Biochemist: The target is a galectin domain-containing protein from Bacillaceae: MIKNVELITNEIQDFSLINIKLITGFFVSFYKEFEENKSLLEIDFVIEGENGNKFLANFHFHNPQNIRYESGGPYHQISIKIQDIEDIGWENKRYEVIDFEGDTLQFYCSDIEVMSIKGTIYSI

The starting nanobody, numbered sequentially like the target, is: QVQLQESGGGLVQPGGSLRLSCAASGFTFSEAYMYWVRQAPEKGLEWVSTINPGGDTTYYKDSVKGRFTVSRDNAKNTLYLQMNSLKPEDAAQYYCAAGLAGHYITKIYRGQGTQVTVSS

In silico complex, binder last:
């Protein structure tokens, strides 16, 4: 479901999406692969672990669609919820990613993958 | 396997009432969040209502509040939608949906739907 989530769970026992607190990076790219147009949304999340430890995790969201993001500063507080909507039957919209408290982020994507995690000193 | 079968749709005049049912199987119904969603011709899928596993907390789209009532019978594995004071804008294919929480991602399952038509 989330590919490579063990990169996070190796660092944070009992990880859940509520541990994600901030966005510090947001990058969209467009490319071709085998004559097919594709896109990628990379998000850097600050994740709060046990005892106040903080981590920076890079997520890839493949083929993002209908991106809505309302930001006013150098980083953004976030409360992430992810729904697997495959059975709804919308073309190329497997997952819906939502800021469920602030409604400042919403998009659809086809796949979700954790790319990296590292310790950080970001304040929440 | 998750199965959801809607029934109770039909043709009704404006101001009329219908009661939709959704028979569920293949999962622990009493532990699932349940939803009603609808799709009108040439429109996207629209959320209508949510009910929690215990059946004591309900949520509604603003345009249906006070007219629609969601309920569930966990002993019969059945979800209901009572629709009163129906308007032409409520005409749609109505789908029952179940949210089964994974550790990180909620999986949404949908039934085949039942048609509601409102016309004079």
């Amino acid at each position: 479901m989330i590919k490579n989530v063990e990169l996070i769970t190796n660092e944070i026992q009992d990880f859940s999406l509520i541990n994600i607190k901030l966005i510090t990076g947001f990058f969209v790219s467009f490319y071709k692969e085998f004559e097919e147009n594709k896109s990628l949304l990379e998000i850097d999340f600050v994740i709060e672990g046990e005892n106040g430890n903080k981590f920076l995790a890079n997520f890839h969201f493949h083929n993002p669609q209908n991106i809505r993001y309302e930001s006013g500063g150098p980083y953004h507080q976030i409360s992430i919820k992810i729904q697997d909507i495959e059975d709804i039957g919308w073309e190329n919209k497997r997952y819906e990613v939502i800021d469920f408290e602030g409604d400042t982020l919403q998009f659809y994507c086809s796949d979700i993958e954790v790319m990296s995690i590292k310790g950080t000193i970001y304040s929440i | 396997q998750v199965q959801l079968q809607e029934s109770g749709g039909g043709l009704v005049q404006p101001g009329g009432s219908l009661r939709l049912s959704c028979a569920a199987s293949g999962f622990t119904f009493s532990e699932a969040y349940m939803y009603w969603v609808r799709q009108a011709p040439e429109k996207g899928l629209e959320w209508v209502s949510t009910i929690n596993p215990g059946g004591d907390t309900t949520y509604y789209k603003d345009s249906v509040k006070g007219r629609f009532t969601v309920s569930r019978d966990n002993a019969k594995n059945t979800l209901y939608l009572q629709m009163n004071s129906l308007k032409p804008e409520d005409a749609a294919q109505y789908y029952c949906a179940a949210g089964l929480a994974g550790h990180y991602i909620t999986k949404i399952y949908r039934g085949q739907g039942t048609q509601v038509t409102v016309s004079s």

Structural biologist: All structures and binding outcomes here come from computation, not measurement.

Biochemist: The first candidate carries p.Tyr104Phe and p.Ile105Leu in CDR3. Binder Tyr104 touches target Ile2, Val5 and Phe15, while binder Ile105 nestles among target Met1, Ile2, Ile82, Gln83, Asp84 and Tyr95. Does affinity improve?

Structural biologist: No, predicted affinity drops. No reliable pose emerges, so I can't tell which edit matters.

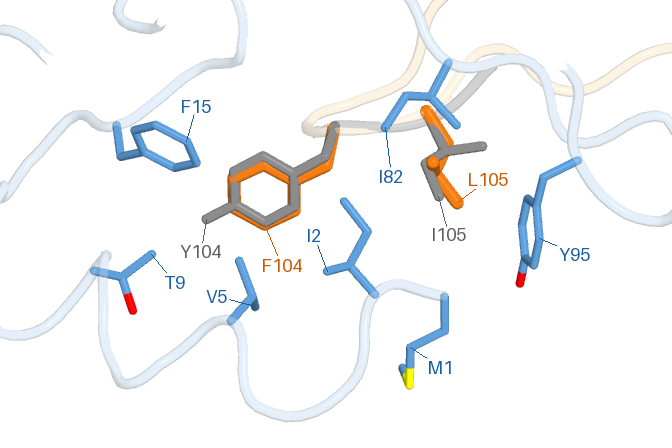
Edits p.Tyr104Phe and p.Ile105Leu, old side chains gray and new orange, with target Ile2, Phe15 and Ile82 in blue. Throughout, dashed lines are the polar contacts of just the one model drawn; the description keeps to bonds found in a majority of the models.

Biochemist: Binder Thr106 forms backbone hydrogen bonds with target Ile82 and Asp84. Might p.Thr106Pro, with p.Tyr104Ile beside target Phe15, bind more poorly?

Structural biologist: Yes, poorer binding is expected, and the pose is uncertain. Proline lacks a backbone NH and could disrupt pairing with the target strand, though both edits may contribute.

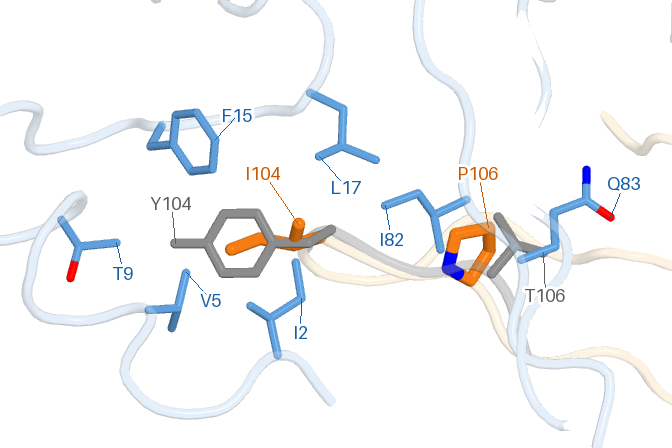
Edits p.Tyr104Ile and p.Thr106Pro with target Val5, Phe15 and Ile82.

Biochemist: Binder Ile108 lies against target Gln83, Asp84, Ile85 and Ile88. Would p.Ile108Tyr, plus p.Ile105Tyr in the pocket by target Ile82, be a step backward?

Structural biologist: Yes, modelled binding worsens, with no dependable pose. Two aromatic rings may be too bulky here.

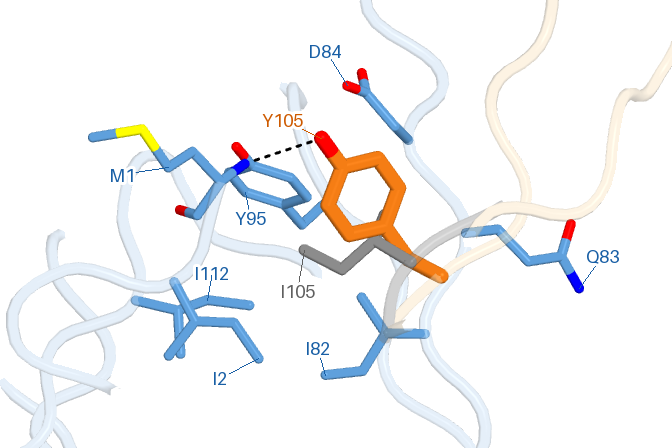
Edit p.Ile105Tyr with target Ile2, Ile82 and Tyr95.

Biochemist: Do p.Leu100Val and p.His103Pro, at CDR3 positions without lasting target contacts, make a weaker binder?

Structural biologist: Not weaker; predicted stronger, in fact, and this becomes the running best. Neither new residue steadily touches the target, so contacts don't explain the gain.

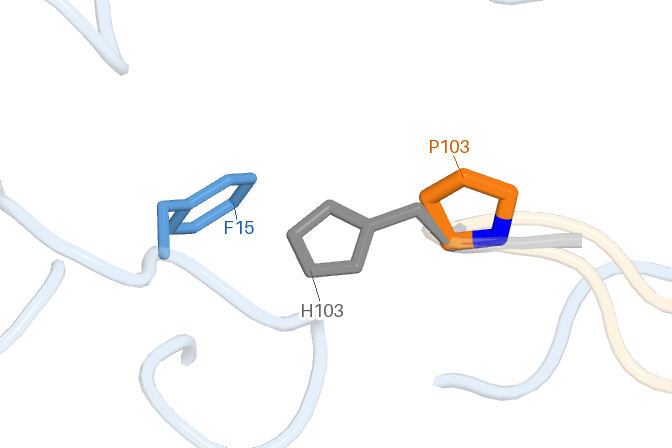
Edit p.His103Pro with target Phe15.

Biochemist: Could you tell me whether p.Tyr104Arg and p.Ile108Phe, replacing side chains against target Phe15 and Ile88 respectively, improve affinity?

Structural biologist: No, predicted affinity drops sharply, and the binder can't be placed reliably. Arginine's charge may suit the nonpolar patch poorly, and phenylalanine may crowd its site.

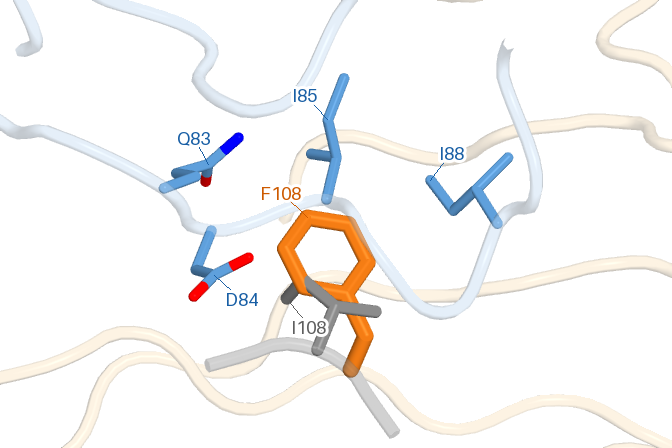
Edit p.Ile108Phe with target Gln83, Ile85 and Ile88.

Biochemist: Binder Lys107 forms salt bridges with target Asp84 and Asp87. Might p.Lys107Val, with p.Ile105Met and p.Ile108Thr at the two packed isoleucines, bind more poorly?

Structural biologist: Yes, far poorer binding is expected, without a trustworthy pose. Valine can't form salt bridges and threonine offers less nonpolar surface, but no single edit can be blamed.

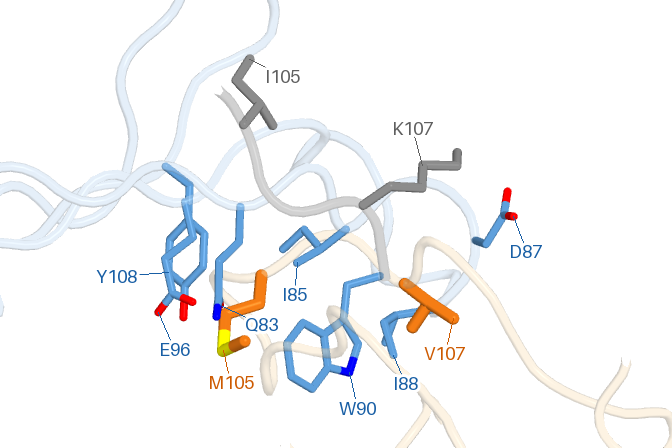
Edits p.Ile105Met and p.Lys107Val laid onto the earlier pose, with target Ile85, Asp87 and Ile88.

Biochemist: Would p.Ile105Asp alone, where isoleucine meets target Ile2, Ile82 and Tyr95, be a step backward?

Structural biologist: Yes, predicted binding worsens greatly. The pose is unresolved, but burying a carboxylate in that largely hydrophobic pocket is probably costly.

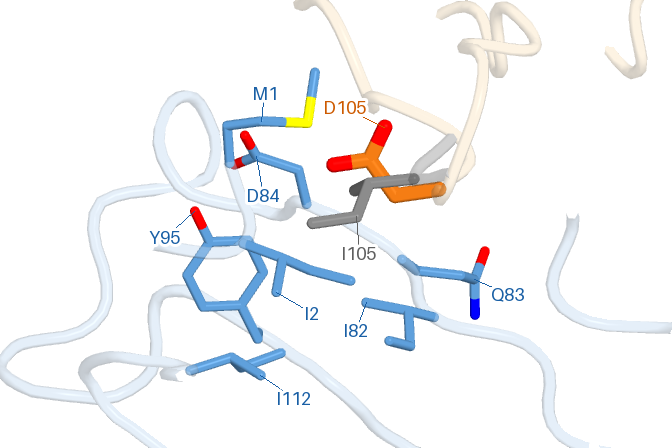
Edit p.Ile105Asp with target Ile2, Ile82 and Tyr95.

Biochemist: Take p.Pro103Lys, p.Tyr104Met and p.Ile108Leu. The proline has no steady partner, the tyrosine touches target Ile2, Val5 and Phe15, and the isoleucine adjoins target Ile85. Is this a weaker binder?

Structural biologist: No, it's predicted to be stronger, and all three edits join the running best. Binder Met104 touches target Val5, Phe15 and Leu17. Binder Leu108 stops packing against target Asp84 but keeps their backbone hydrogen bond, and the lysine finds no partner. The edits' individual shares are unclear.

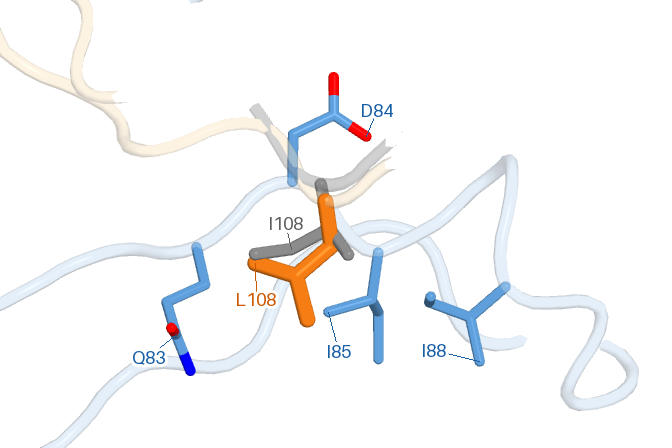
Edit p.Ile108Leu with target Gln83, Asp84, Ile85 and Ile88.

Biochemist: Does affinity improve with p.Ala101Asp, at a position without steady contact, and p.Met104Tyr, replacing that methionine against target Phe15?

Structural biologist: No, predicted affinity is about steady, so the running best stands. The aspartate makes no lasting contact, and tyrosine trades target Leu17 for Ile2. This patch seems to accept either methionine or tyrosine.

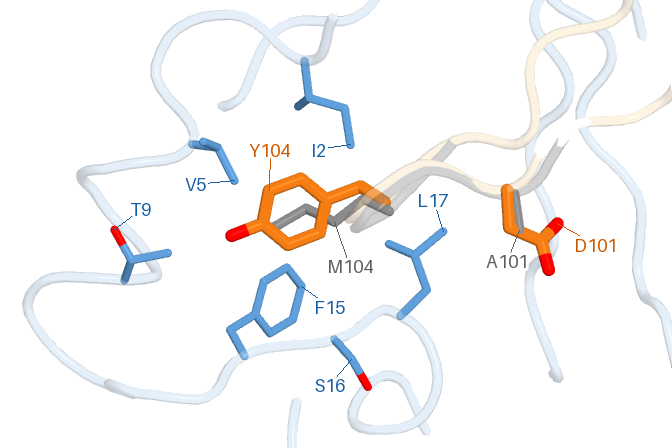
Edits p.Ala101Asp and p.Met104Tyr with target Ile2, Val5, Phe15 and Leu17.

Biochemist: Binder Leu108 rests on target Gln83, Ile85 and Ile88. Might the p.Leu108Arg candidate bind more poorly?

Structural biologist: Yes, much poorer binding is expected, and no convincing pose remains. Despite nearby acidic residues, the target's two isoleucines probably need a nonpolar partner.

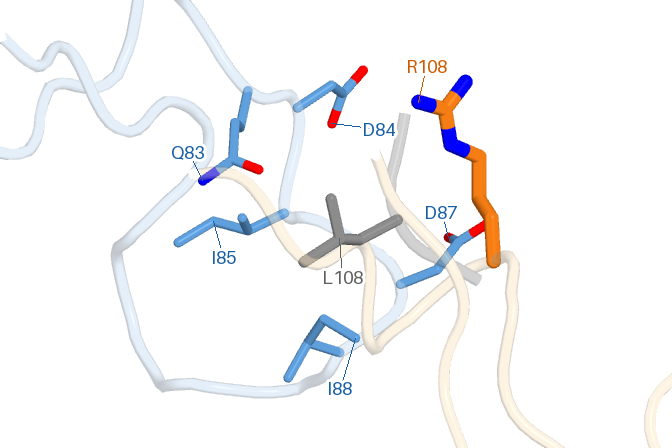
Edit p.Leu108Arg laid onto the earlier pose, with target Ile85, Asp87 and Ile88.

Biochemist: Edits p.Ile105Leu, p.Thr106Ile and p.Leu108Phe change three residues lying along the target's Ile82 to Asp84 strand. Would they be a step backward?

Structural biologist: Yes, a large one in the predictions. The backbone bonds survive and binder Ile106 touches target Lys81 and Gln83, but binder Leu105 loses target Met1, Gln83 and Asp84, and binder Met104 loses target Val5. The phenylalanine keeps leucine's partners. A poorer pocket fit is one possible cause.

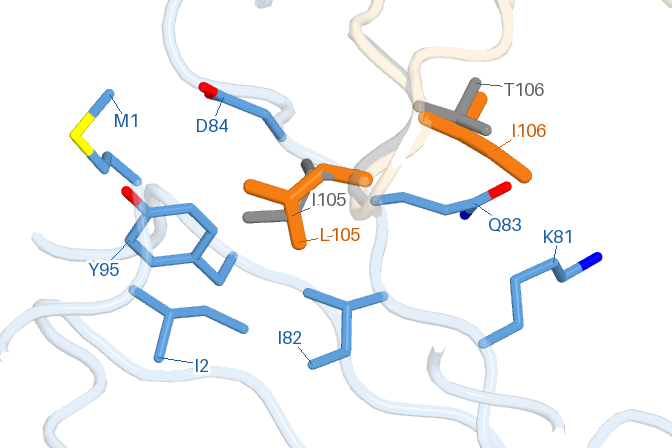
Edits p.Ile105Leu and p.Thr106Ile with target Ile2, Lys81, Ile82 and Gln83.

Biochemist: Do p.Pro53Ala, at a CDR2 position without steady contact, and p.Leu108Ile, against target Ile85 and Ile88, weaken the binder?

Structural biologist: Yes, it's predicted to be weaker. Yet binder Ile108 adds packing with target Asp84, binder Thr106 reaches target Gln83, and binder Lys107 pairs with target Glu86. These contacts don't explain the decline. Leucine's shape may fit better, though the CDR2 edit could also matter.

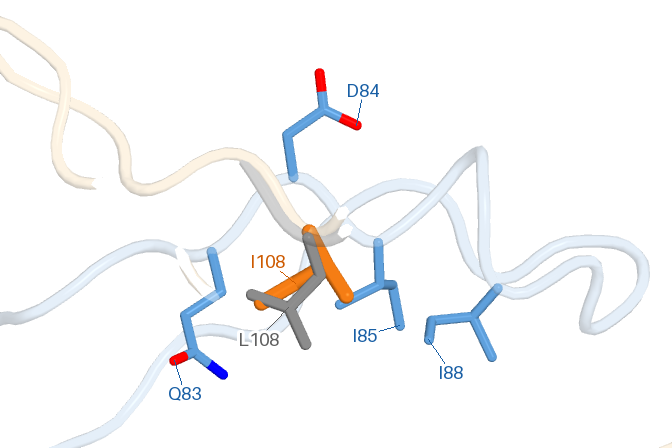
Edit p.Leu108Ile with target Asp84, Ile85 and Ile88.

Biochemist: Binder Thr106 holds target Ile82 and Asp84 through its backbone. Does p.Thr106Ser improve affinity?

Structural biologist: No, computed affinity drops steeply. Those bonds persist, although a backbone hydrogen bond between binder Leu45 and target Trp90 disappears. Threonine's branched side chain favors an extended backbone, so serine may hold the strand less firmly.

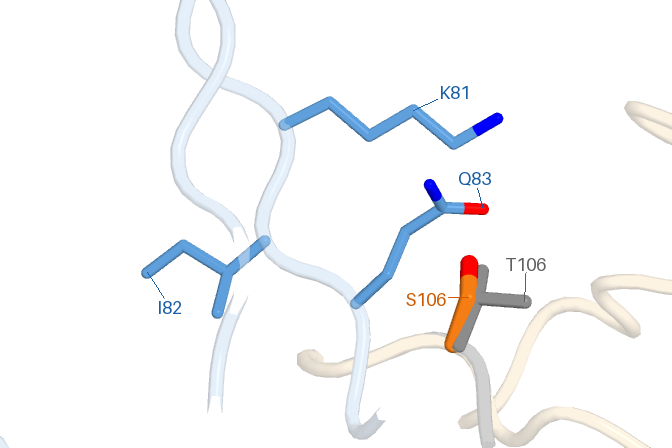
Edit p.Thr106Ser with target Lys81, Ile82 and Gln83.

Biochemist: Binder Tyr33, in CDR1, has no consistent target contact. Might the p.Tyr33Asp candidate bind more poorly?

Structural biologist: No; it's expected to bind better, and becomes the running best. The aspartate forms a salt bridge with target Lys81, the likely source of the gain. Meanwhile, binder Thr106 gains packing against target Gln83, and binder Lys107 loses its bridge to target Asp84.

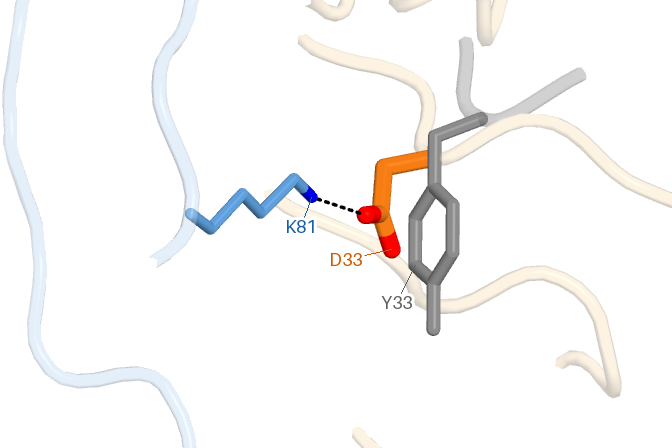
Edit p.Tyr33Asp with target Lys81.

Biochemist: Binder Tyr35 hydrogen-bonds to target Gln83. Would p.Tyr35Asp, with p.Ile105Val in the pocket and p.Leu108Ile beside target Ile88, be a step backward?

Structural biologist: Yes, modelled binding worsens greatly. Binder Asp35 loses that bond, the valine reaches only target Ile2, Ile82 and Asp84, and the isoleucine misses target Ile88. The bridge to target Lys81 also goes, though binder Lys107 gains bridges to target Asp84 and Glu86. Several losses probably add up.

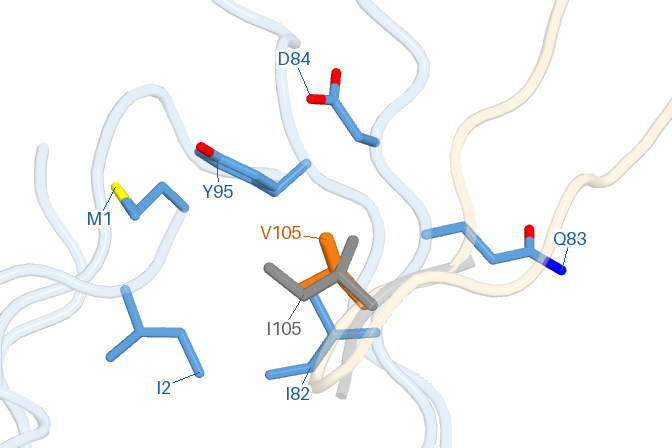
Edit p.Ile105Val with target Met1, Ile2, Ile82 and Tyr95.

Biochemist: Binder Ala97 only grazes target Ile88. Does p.Ala97Val make a weaker binder?

Structural biologist: Not weaker, just about equivalent in the predictions, so it isn't kept. Valine settles against target Ile88 while binder Thr106 loses its packing with target Gln83, perhaps an even trade.

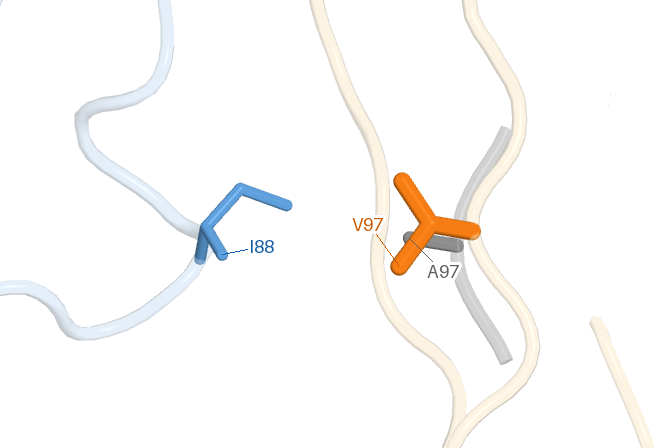
Edit p.Ala97Val with target Ile88.

Biochemist: Which candidate is best overall?

Structural biologist: The one carrying p.Tyr33Asp, p.Leu100Val, p.His103Lys, p.Tyr104Met and p.Ile108Leu. It has a confidently modelled interface and is predicted to bind far better than the start: QVQLQESGGGLVQPGGSLRLSCAASGFTFSEADMYWVRQAPEKGLEWVSTINPGGDTTYYKDSVKGRFTVSRDNAKNTLYLQMNSLKPEDAAQYYCAAGVAGKMITKLYRGQGTQVTVSS

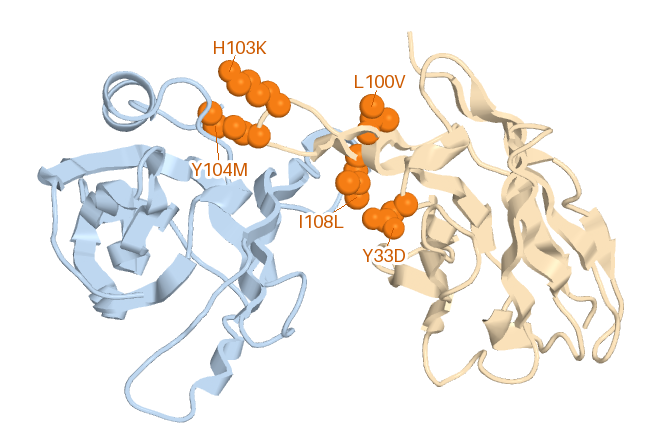
The final complex, target pale blue and binder pale orange, with side chains that differ from the start as orange spheres.

Biochemist: What does this target want from a binder?

Structural biologist: The predictions favor a CDR3 strand whose positions 106 and 108 pair with the backbone of target Ile82 and Asp84. Along it, they favor methionine or tyrosine at 104 against target Val5 and Phe15, isoleucine filling the pocket at 105, threonine at 106, and probably leucine at 108 against target Ile85 and Ile88.

Around that core, they favor binder Asp33 opposite target Lys81. The best candidate also keeps binder Tyr35 bonded to target Gln83, binder Lys107 paired with target Asp87, and its framework Leu45 and Arg110 against target Ile88, though none is tested alone.

The predictions argue against aspartate at binder position 105, arginine at 108 and serine at 106, each very costly by itself. Aromatic rings at 108, proline at 106 and other replacements at 105 also look unfavorable, but appear only alongside other edits.